# Mutations in a minibinder against a Thioalkalivibrio denitrificans protein

The target was the integrating conjugative element protein of Thioalkalivibrio denitrificans.

Target sequence: MAPLLGDGWRPQDEAPAGRPGGPAGDMDIFPIRTPQMRPGHLGASQPAAEVAARLRGLSRPFCLIGSDELSLRWLAGNRSDLLEMGAICMLVEAETVNDLSTVLQHARGIPMTPASASDLAEHLSLSVYPVLITRDGFRQ

Starting binder sequence: DLEEILKKKKKEQKKYLKYLTKKFKKLFKKLKKAEKKGDEEEAEKAFKELNQVLDNFEASASFLKGFERLFQ

A model of the two together, with the target as the first chain:
Amino acid sequence: MAPLLGDGWRPQDEAPAGRPGGPAGDMDIFPIRTPQMRPGHLGASQPAAEVAARLRGLSRPFCLIGSDELSLRWLAGNRSDLLEMGAICMLVEAETVNDLSTVLQHARGIPMTPASASDLAEHLSLSVYPVLITRDGFRQ
Amino acid sequence: DLEEILKKKKKEQKKYLKYLTKKFKKLFKKLKKAEKKGDEEEAEKAFKELNQVLDNFEASASFLKGFERLFQ
Repeated sequence: MAPLLGDGWRPQDEAPAGRPGGPAGDMDIFPIRTPQMRPGHLGASQPAAEVAARLRGLSRPFCLIGSDELSLRWLAGNRSDLLEMGAICMLVEAETVNDLSTVLQHARGIPMTPASASDLAEHLSLSVYPVLITRDGFRQ
Repeated sequence: DLEEILKKKKKEQKKYLKYLTKKFKKLFKKLKKAEKKGDEEEAEKAFKELNQVLDNFEASASFLKGFERLFQ
């Protein structure tokens, strides 16, 4: 009857950081890099009219985040809102699978996928994360 | 250009989905083992991690659909 959960088993926590491939060995998607973007504050940035029109096609809000401290604090502070709106998040900067694990600890329950956002960053004219992308524009 | 970008993005996500499949199998074995032992705490932990993996499968699919729409 009760769902039985506890702390995640983490044998990889003892693995040296210098090992190629990390715990999966054959997972070659890391590192994830998005050179156009960096951690920072969104400020007053708004999408241009062409970008805003494209955003109207979104069915779900999605966020772009890194594995940096700003992104982790943002996730922790916004977790409830992100869950409530049905958002998904894209991890756009991460060195290893351990970075993904760390991010997931701060964003438990939020659907998450690691991927470079270089194409998106250019297409949407975005340069900072964390950022929430909605039908109505960009928010932080 | 769009078709090439989407093909590349799908290929990258396929690699991530293979990782998720491996992780799901490991966690399922952990859950079954913990339930057999009556270790309620470890079973609950494995179950929450399994649900996260399922959510992450959904995230990959949903993101590819959204990505395609943004680039049309």

All structures and effects on binding reported here were computed, not measured.

## Trial 1: arginine in place of Lys8, leucine in place of Lys30, glutamate in place of Lys48 and Ser62

This variant was predicted to bind better than the starting design and became the template for further mutations. Arg8 gained a salt bridge to target Asp119, and Leu30 packed against target Leu4. Glu48 traded contact with target Leu5 for a salt bridge to Arg108, while Glu62 lay against target Arg60, where serine had made a hydrogen bond. No single mutation could be credited.

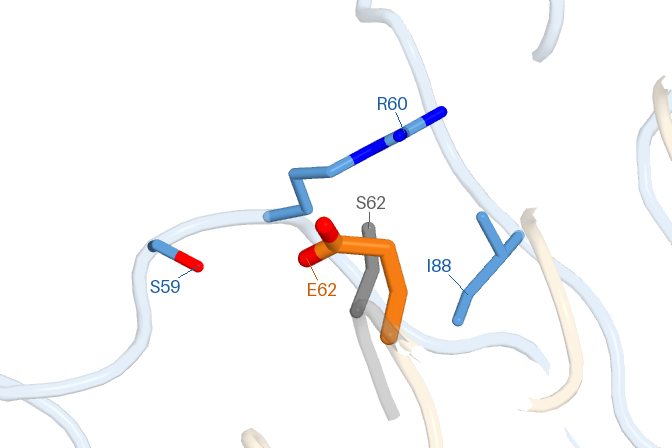
Glutamate (orange) in place of Ser62 (gray), with target Ser59, Arg60 and Ile88 (blue). These views use one predicted model apiece and draw its polar contacts as dashes; the text goes by what most predictions agree on, which may be fewer bonds.

## Trial 2: phenylalanine in place of Leu70

With Phe70 introduced, predicted affinity fell. Leucine had rested against target Leu55, Leu58 and Leu120. The ring kept these contacts and added Arg54 and Phe62, but the binder shifted, suggesting that this hydrophobic patch did not easily accommodate the extra bulk.

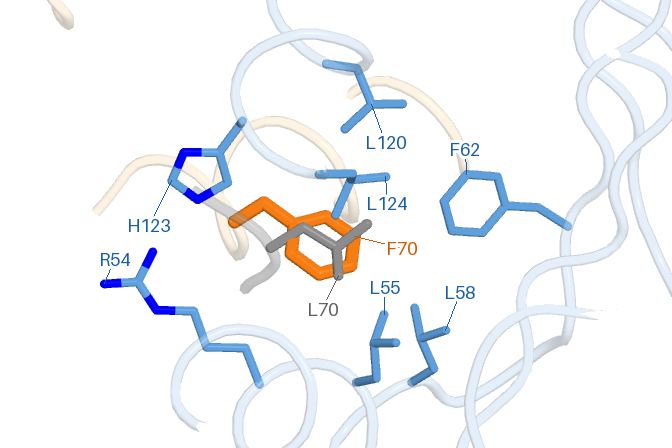
Phenylalanine in place of Leu70, with target Arg54, Leu55, Leu58, Phe62 and Leu120.

## Trial 3: methionine in place of Phe67

According to the prediction, Met67 made the binder far better at holding the target, and it joined the template. Phenylalanine had lain against the target's charged Asp119, whereas methionine reached Leu120, which binder Leu70 ceased to touch. A flexible nonpolar chain against a leucine was plausibly the better match.

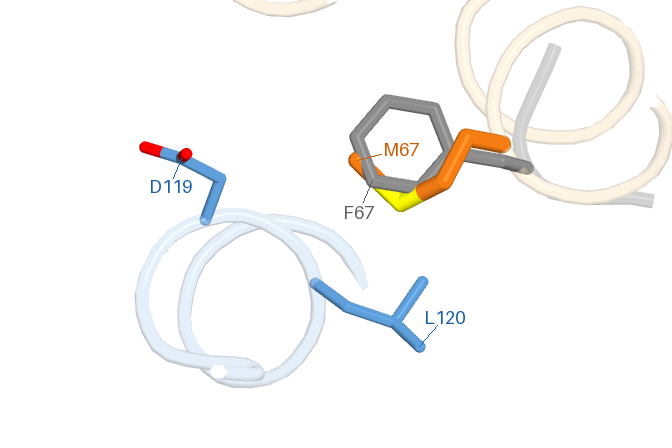
Methionine in place of Phe67, with target Asp119 and Leu120.

## Trial 4: methionine in place of Tyr16, Glu62 and Phe63, asparagine in place of Leu70

Predicted affinity after these mutations was greatly reduced, and the binder could not be placed reliably. In the template, Tyr16 and Phe63 had covered the target surface around Thr113, Glu62 had met target Arg60, and Leu70 had touched target Leu55 and Leu58. Losing two rings and a leucine probably removed too much packing.

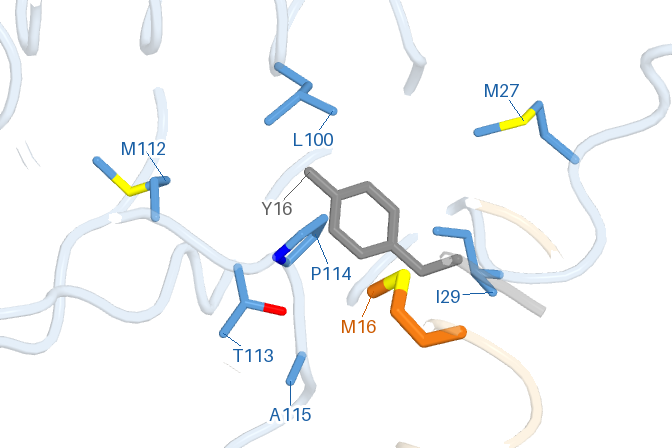
Methionine in place of Tyr16, with target Met27, Ile29, Leu100, Thr113 and Pro114.

## Trial 5: serine in place of Thr21

The Ser21 variant was predicted to bind much like the template and was not kept. Threonine had only grazed target Leu4, and serine made no lasting contact, so there appeared to be little to lose.

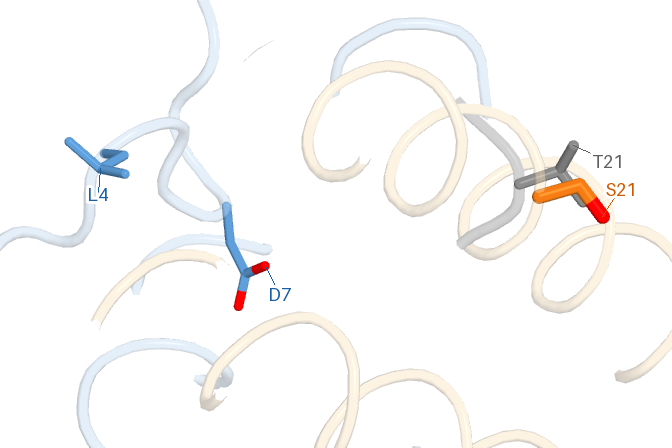
Serine in place of Thr21, with target Leu4 and Asp7.

## Trial 6: threonine in place of Gln52

With Thr52 introduced, computed affinity fell steeply. Glutamine had packed against target Leu104 and hydrogen-bonded to the backbone of Gly109 and Ile110. Threonine kept none of these contacts, probably because it was too short, and the binder moved.

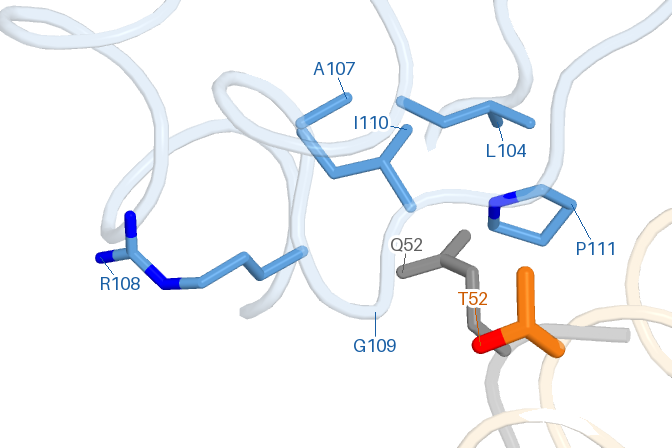
Threonine in place of Gln52, with target Leu104, Gly109 and Ile110.

## Trial 7: arginine in place of Gln13, alanine in place of Phe24, proline in place of Lys25, tyrosine in place of Leu70

In the prediction, these mutations made the binder far worse at holding the target. Arg13 lost the glutamine's hydrogen bonds to target Thr113 and the Pro114 backbone, and Tyr70 exchanged target Leu58 and His123 for Arg54. Binder Phe24 and Lys25 had hardly touched the target, although proline may have disturbed the first helix.

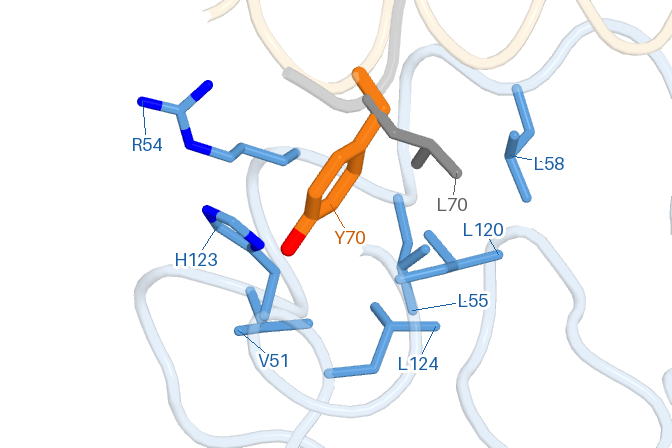
Tyrosine in place of Leu70, with target Arg54, Leu55, Leu58 and His123.

## Trial 8: glutamate in place of Arg8, alanine in place of Lys29, asparagine in place of Asp55, threonine in place of Arg69

Modelled affinity after these mutations was essentially unchanged, and the template stood. Glu8 lost the salt bridge to target Asp119, while Asn55 gained a hydrogen bond to the target's Gly109 backbone and Thr69 added contact with target Leu58. Binder position 29 stayed out of contact. Gains and losses may have cancelled.

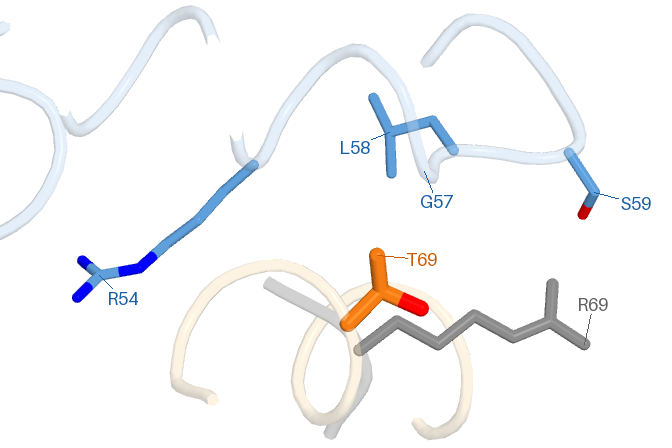
Threonine in place of Arg69, with target Gly57 and Leu58.

## Trial 9: aspartate in place of Gln52, alanine in place of Ser60

This variant was predicted to bind far worse than the template. Asp52 formed a salt bridge with target Arg108 but gave up Leu104 and the hydrogen bonds to Gly109 and Ile110. Since Ser60 had only brushed target Thr113, losing the glutamine was the likelier cause, consistent with trial 6.

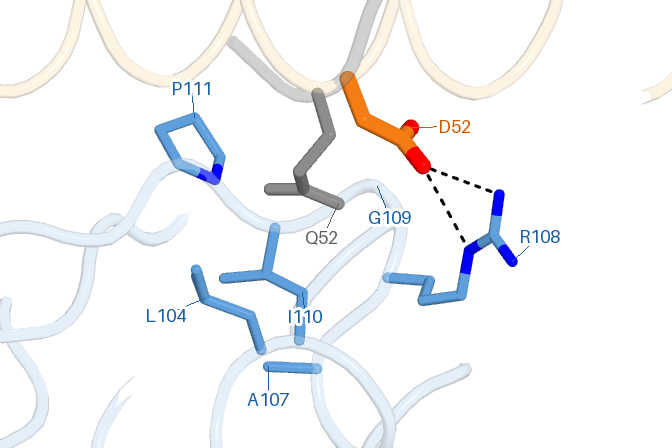
Aspartate in place of Gln52, with target Leu104, Arg108, Gly109 and Ile110.

## Trial 10: leucine in place of Phe71

With Leu71 introduced, predicted affinity held steady, and the template was retained. Leucine touched the same target residues as phenylalanine, Asp119, Leu120 and His123, which suggested that a ring was not required here.

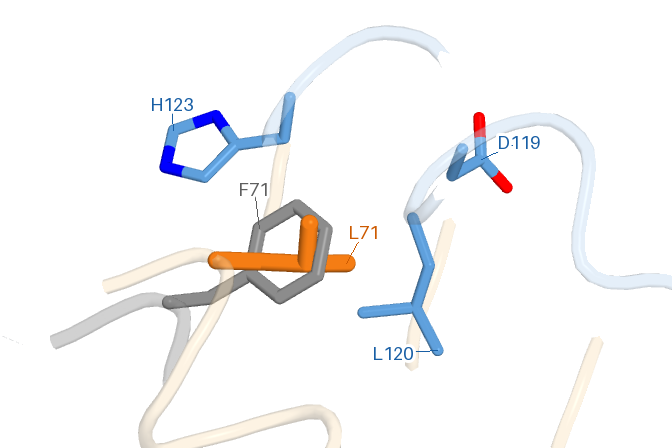
Leucine in place of Phe71, with target Asp119, Leu120 and His123.

## Trial 11: tyrosine in place of Lys22

According to the prediction, Tyr22 made the binder no better or worse at holding the target, and it was not adopted. Neither side chain made a persistent target contact in this comparison.

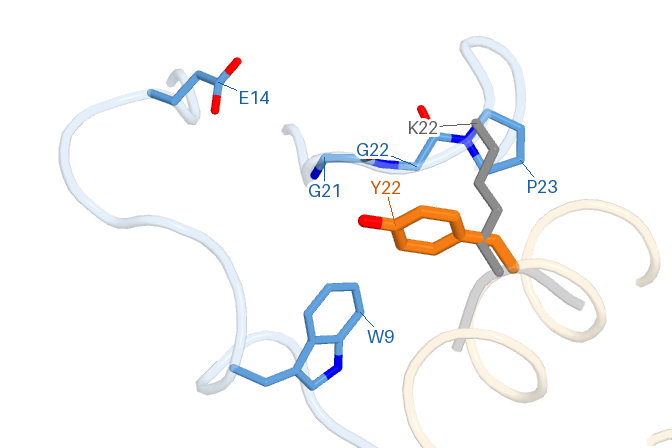
Tyrosine in place of Lys22, with target Trp9, Glu14 and Pro23.

## Trial 12: glutamate in place of Tyr16, asparagine in place of Lys22

Computed affinity after this pair was sharply reduced, and no dependable complex emerged. Tyr16 had nestled among target Met27, Ile29, Leu100, Thr113 and Pro114, a largely nonpolar site probably ill suited to a carboxylate. Binder position 22 had already tolerated a mutation and was the less likely cause.

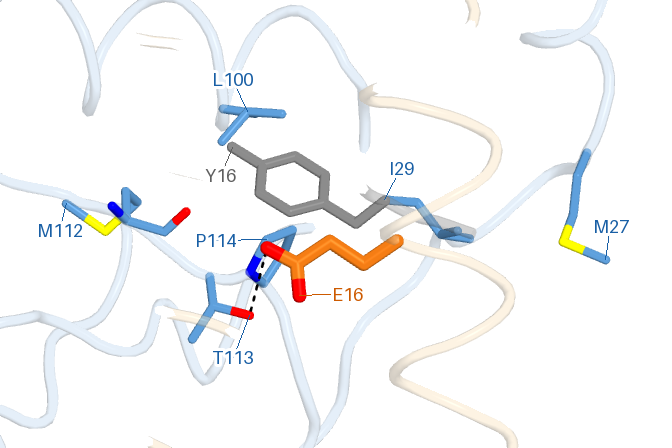
Glutamate in place of Tyr16, with target Met27, Ile29, Leu100, Thr113 and Pro114.

## Trial 13: proline in place of Glu48

The Pro48 variant was predicted to bind about as well as the template and was set aside. Glu48 no longer held its salt bridge to target Arg108 in the template, and proline made no contact either. Proline often strains helices, and the contacts did not explain why it was tolerated.

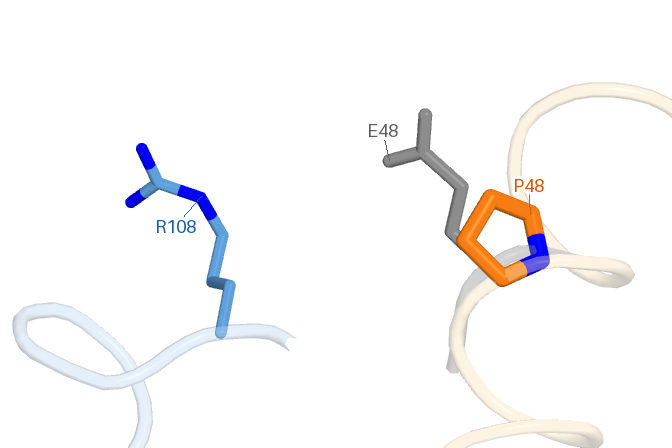
Proline in place of Glu48, with target Arg108.

## Trial 14: isoleucine in place of Asp55

With Ile55 introduced, modelled affinity stayed level, so the template kept aspartate. Both residues lay against target Pro111, and isoleucine also reached Gly109 without evident benefit.

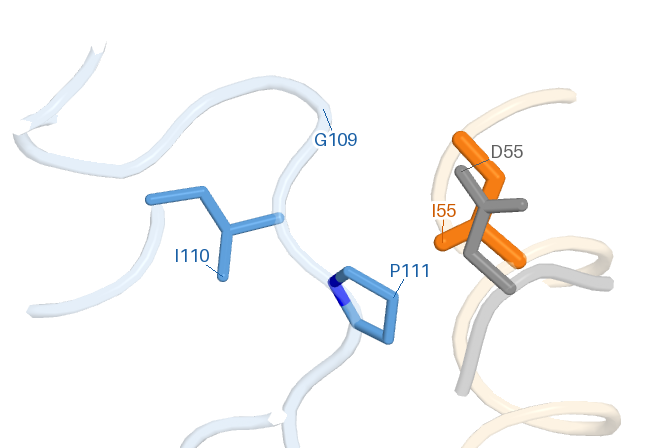
Isoleucine in place of Asp55, with target Gly109, Ile110 and Pro111.

## Trial 15: threonine in place of Glu12, isoleucine in place of Gly66

In the prediction, these mutations made the binder better at holding the target, and both entered the template. The old residues had scarcely reached the target. Thr12 now packed against target Ile29, and Ile66 against target Leu58, Phe62, Ile88 and Met90. The binder shifted, and its Tyr16 lost target Ile29 and Leu100. Filling the hydrophobic space beside the glycine plausibly helped, but neither mutation was tested alone.

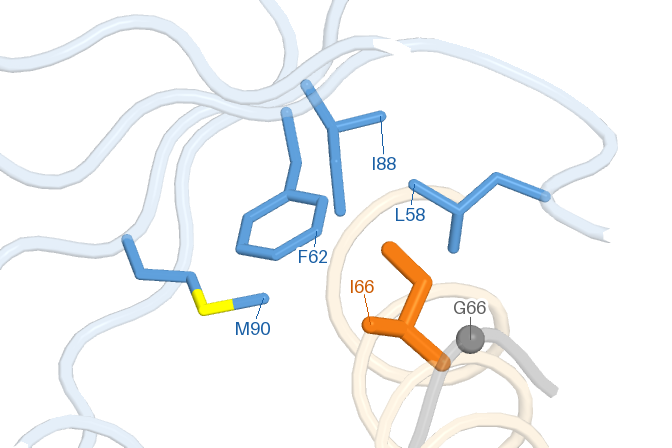
Isoleucine in place of Gly66, with target Leu58, Phe62, Ile88 and Met90.

## Trial 16: phenylalanine in place of Leu70, glutamine in place of Phe71

Predicted affinity after this pair was greatly reduced. Gln71 all but lost the ring's packing against target Asp119, Leu120 and His123. Phe70 reached target Leu55, Leu120 and Leu124 but left Leu58 and His123, and binder Gln13 lost its hydrogen bonds. Phe70 alone had been unfavorable earlier, and the polar glutamine probably added to the cost.

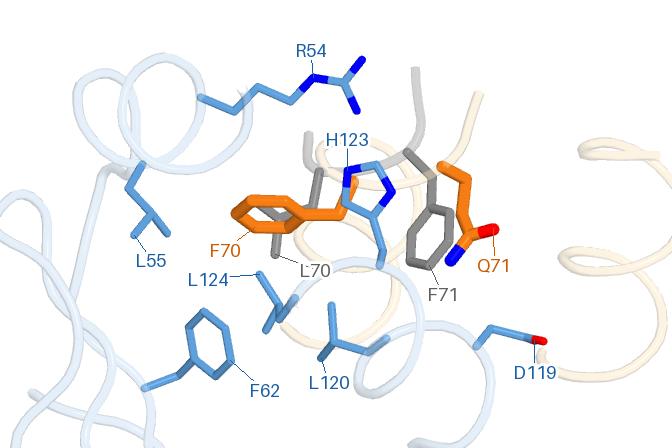
Phenylalanine in place of Leu70 and glutamine in place of Phe71, with target Leu55, Asp119, Leu120 and His123.

## Trial 17: phenylalanine in place of Asn56, isoleucine in place of Ala59

This variant was predicted to bind far worse than the template. Phe56 touched target Thr113 but lacked asparagine's hydrogen bond to the Met112 backbone. Of alanine's contacts with target Pro111, Met112 and Thr113, Ile59 kept only the first. The larger residues may have displaced the binder along this strand, as its Gln13 hydrogen bonds also disappeared.

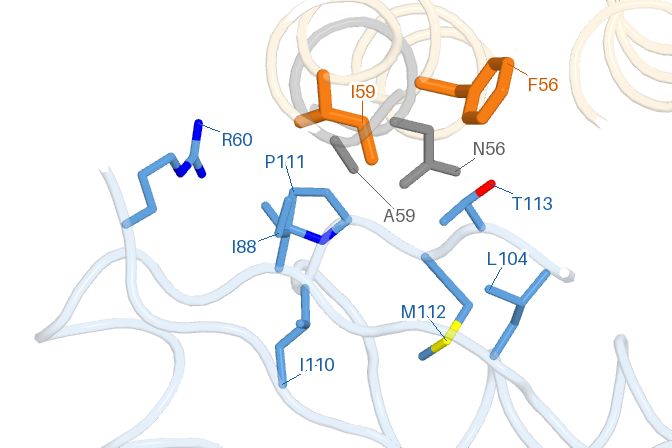
Phenylalanine in place of Asn56 and isoleucine in place of Ala59, with target Pro111, Met112 and Thr113.

## Trial 18: lysine in place of Glu58, arginine in place of Phe63

With Lys58 and Arg63 introduced, computed affinity fell sharply, and the binder's placement became uncertain. Glu58 had formed a salt bridge with target Arg60, and Phe63 had covered target Met90, Thr113 and Ala115. Charge repulsion at the first site and a buried charge at the second could each have contributed.

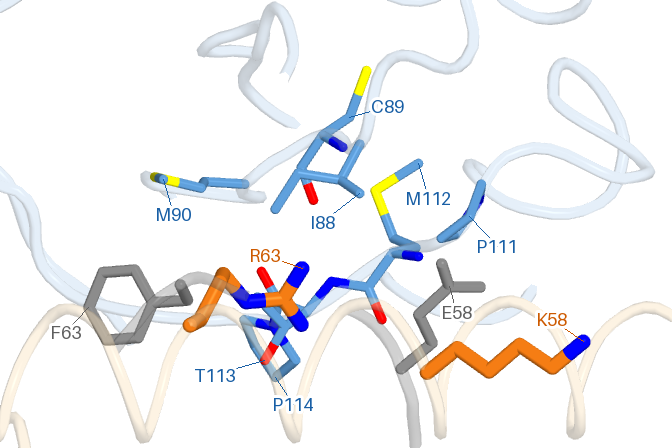
Lysine in place of Glu58 and arginine in place of Phe63, overlaid on the template's pose, with target Ile88, Met90 and Thr113.

## Trial 19: histidine in place of Ala59

According to the prediction, His59 made the binder far worse at holding the target. It gained a hydrogen bond to target Arg60 but lost Met112 and Thr113. The binder moved, and its Gln13 and Gln52 both lost hydrogen bonds, suggesting that only a small residue fitted against this strand.

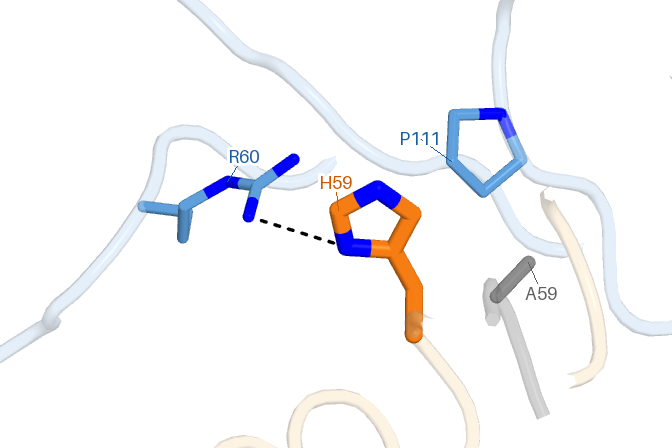
Histidine in place of Ala59, with the template overlaid on the new pose and target Arg60 and Pro111 drawn.

## The final design and the target's preferences

The best design was the template from trial 15, predicted to bind far better than the starting binder and with a confidently modelled interface. It carried Arg8, Thr12, Leu30, Glu48, Glu62, Ile66 and Met67.

Final binder sequence: DLEEILKRKKKTQKKYLKYLTKKFKKLFKLLKKAEKKGDEEEAEKAFEELNQVLDNFEASAEFLKIMERLFQ

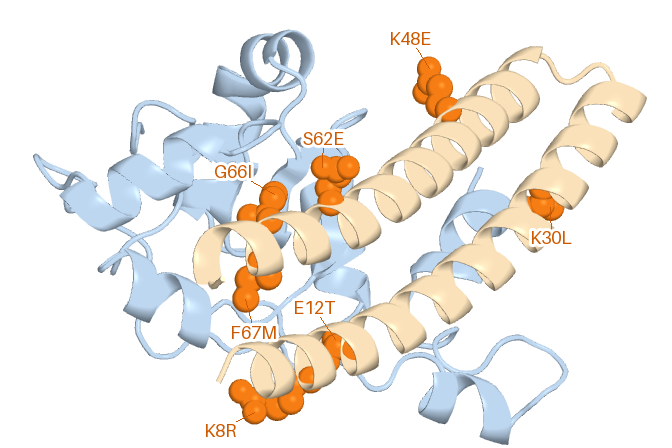
The final complex, with the target pale blue, the binder pale orange and the mutated side chains as orange spheres.

The predictions favored a binder that lay close along target residues 109 to 114. There, the binder's Gln13, Gln52 and Asn56 offered amides to the target backbone, Ala59 allowed a close approach, and Tyr16 and Phe63 supplied aromatic packing. Against the target's hydrophobic patch around Leu58, Phe62 and Leu120, they favored the nonaromatic, nonpolar Ile66, Met67 and Leu70, with phenylalanine or leucine at binder position 71. Salt bridges to target Arg60 and Asp119 accompanied this core, although their value was never isolated.

The predictions argued against shortening binder Gln52, enlarging Ala59 or placing a ring at position 70. On the less direct evidence of combined mutations, they also disfavored charges at binder positions 16 and 63 and a polar residue at 71. Binder positions 21, 22, 48 and 55 tolerated the single mutations tried but gained nothing from them.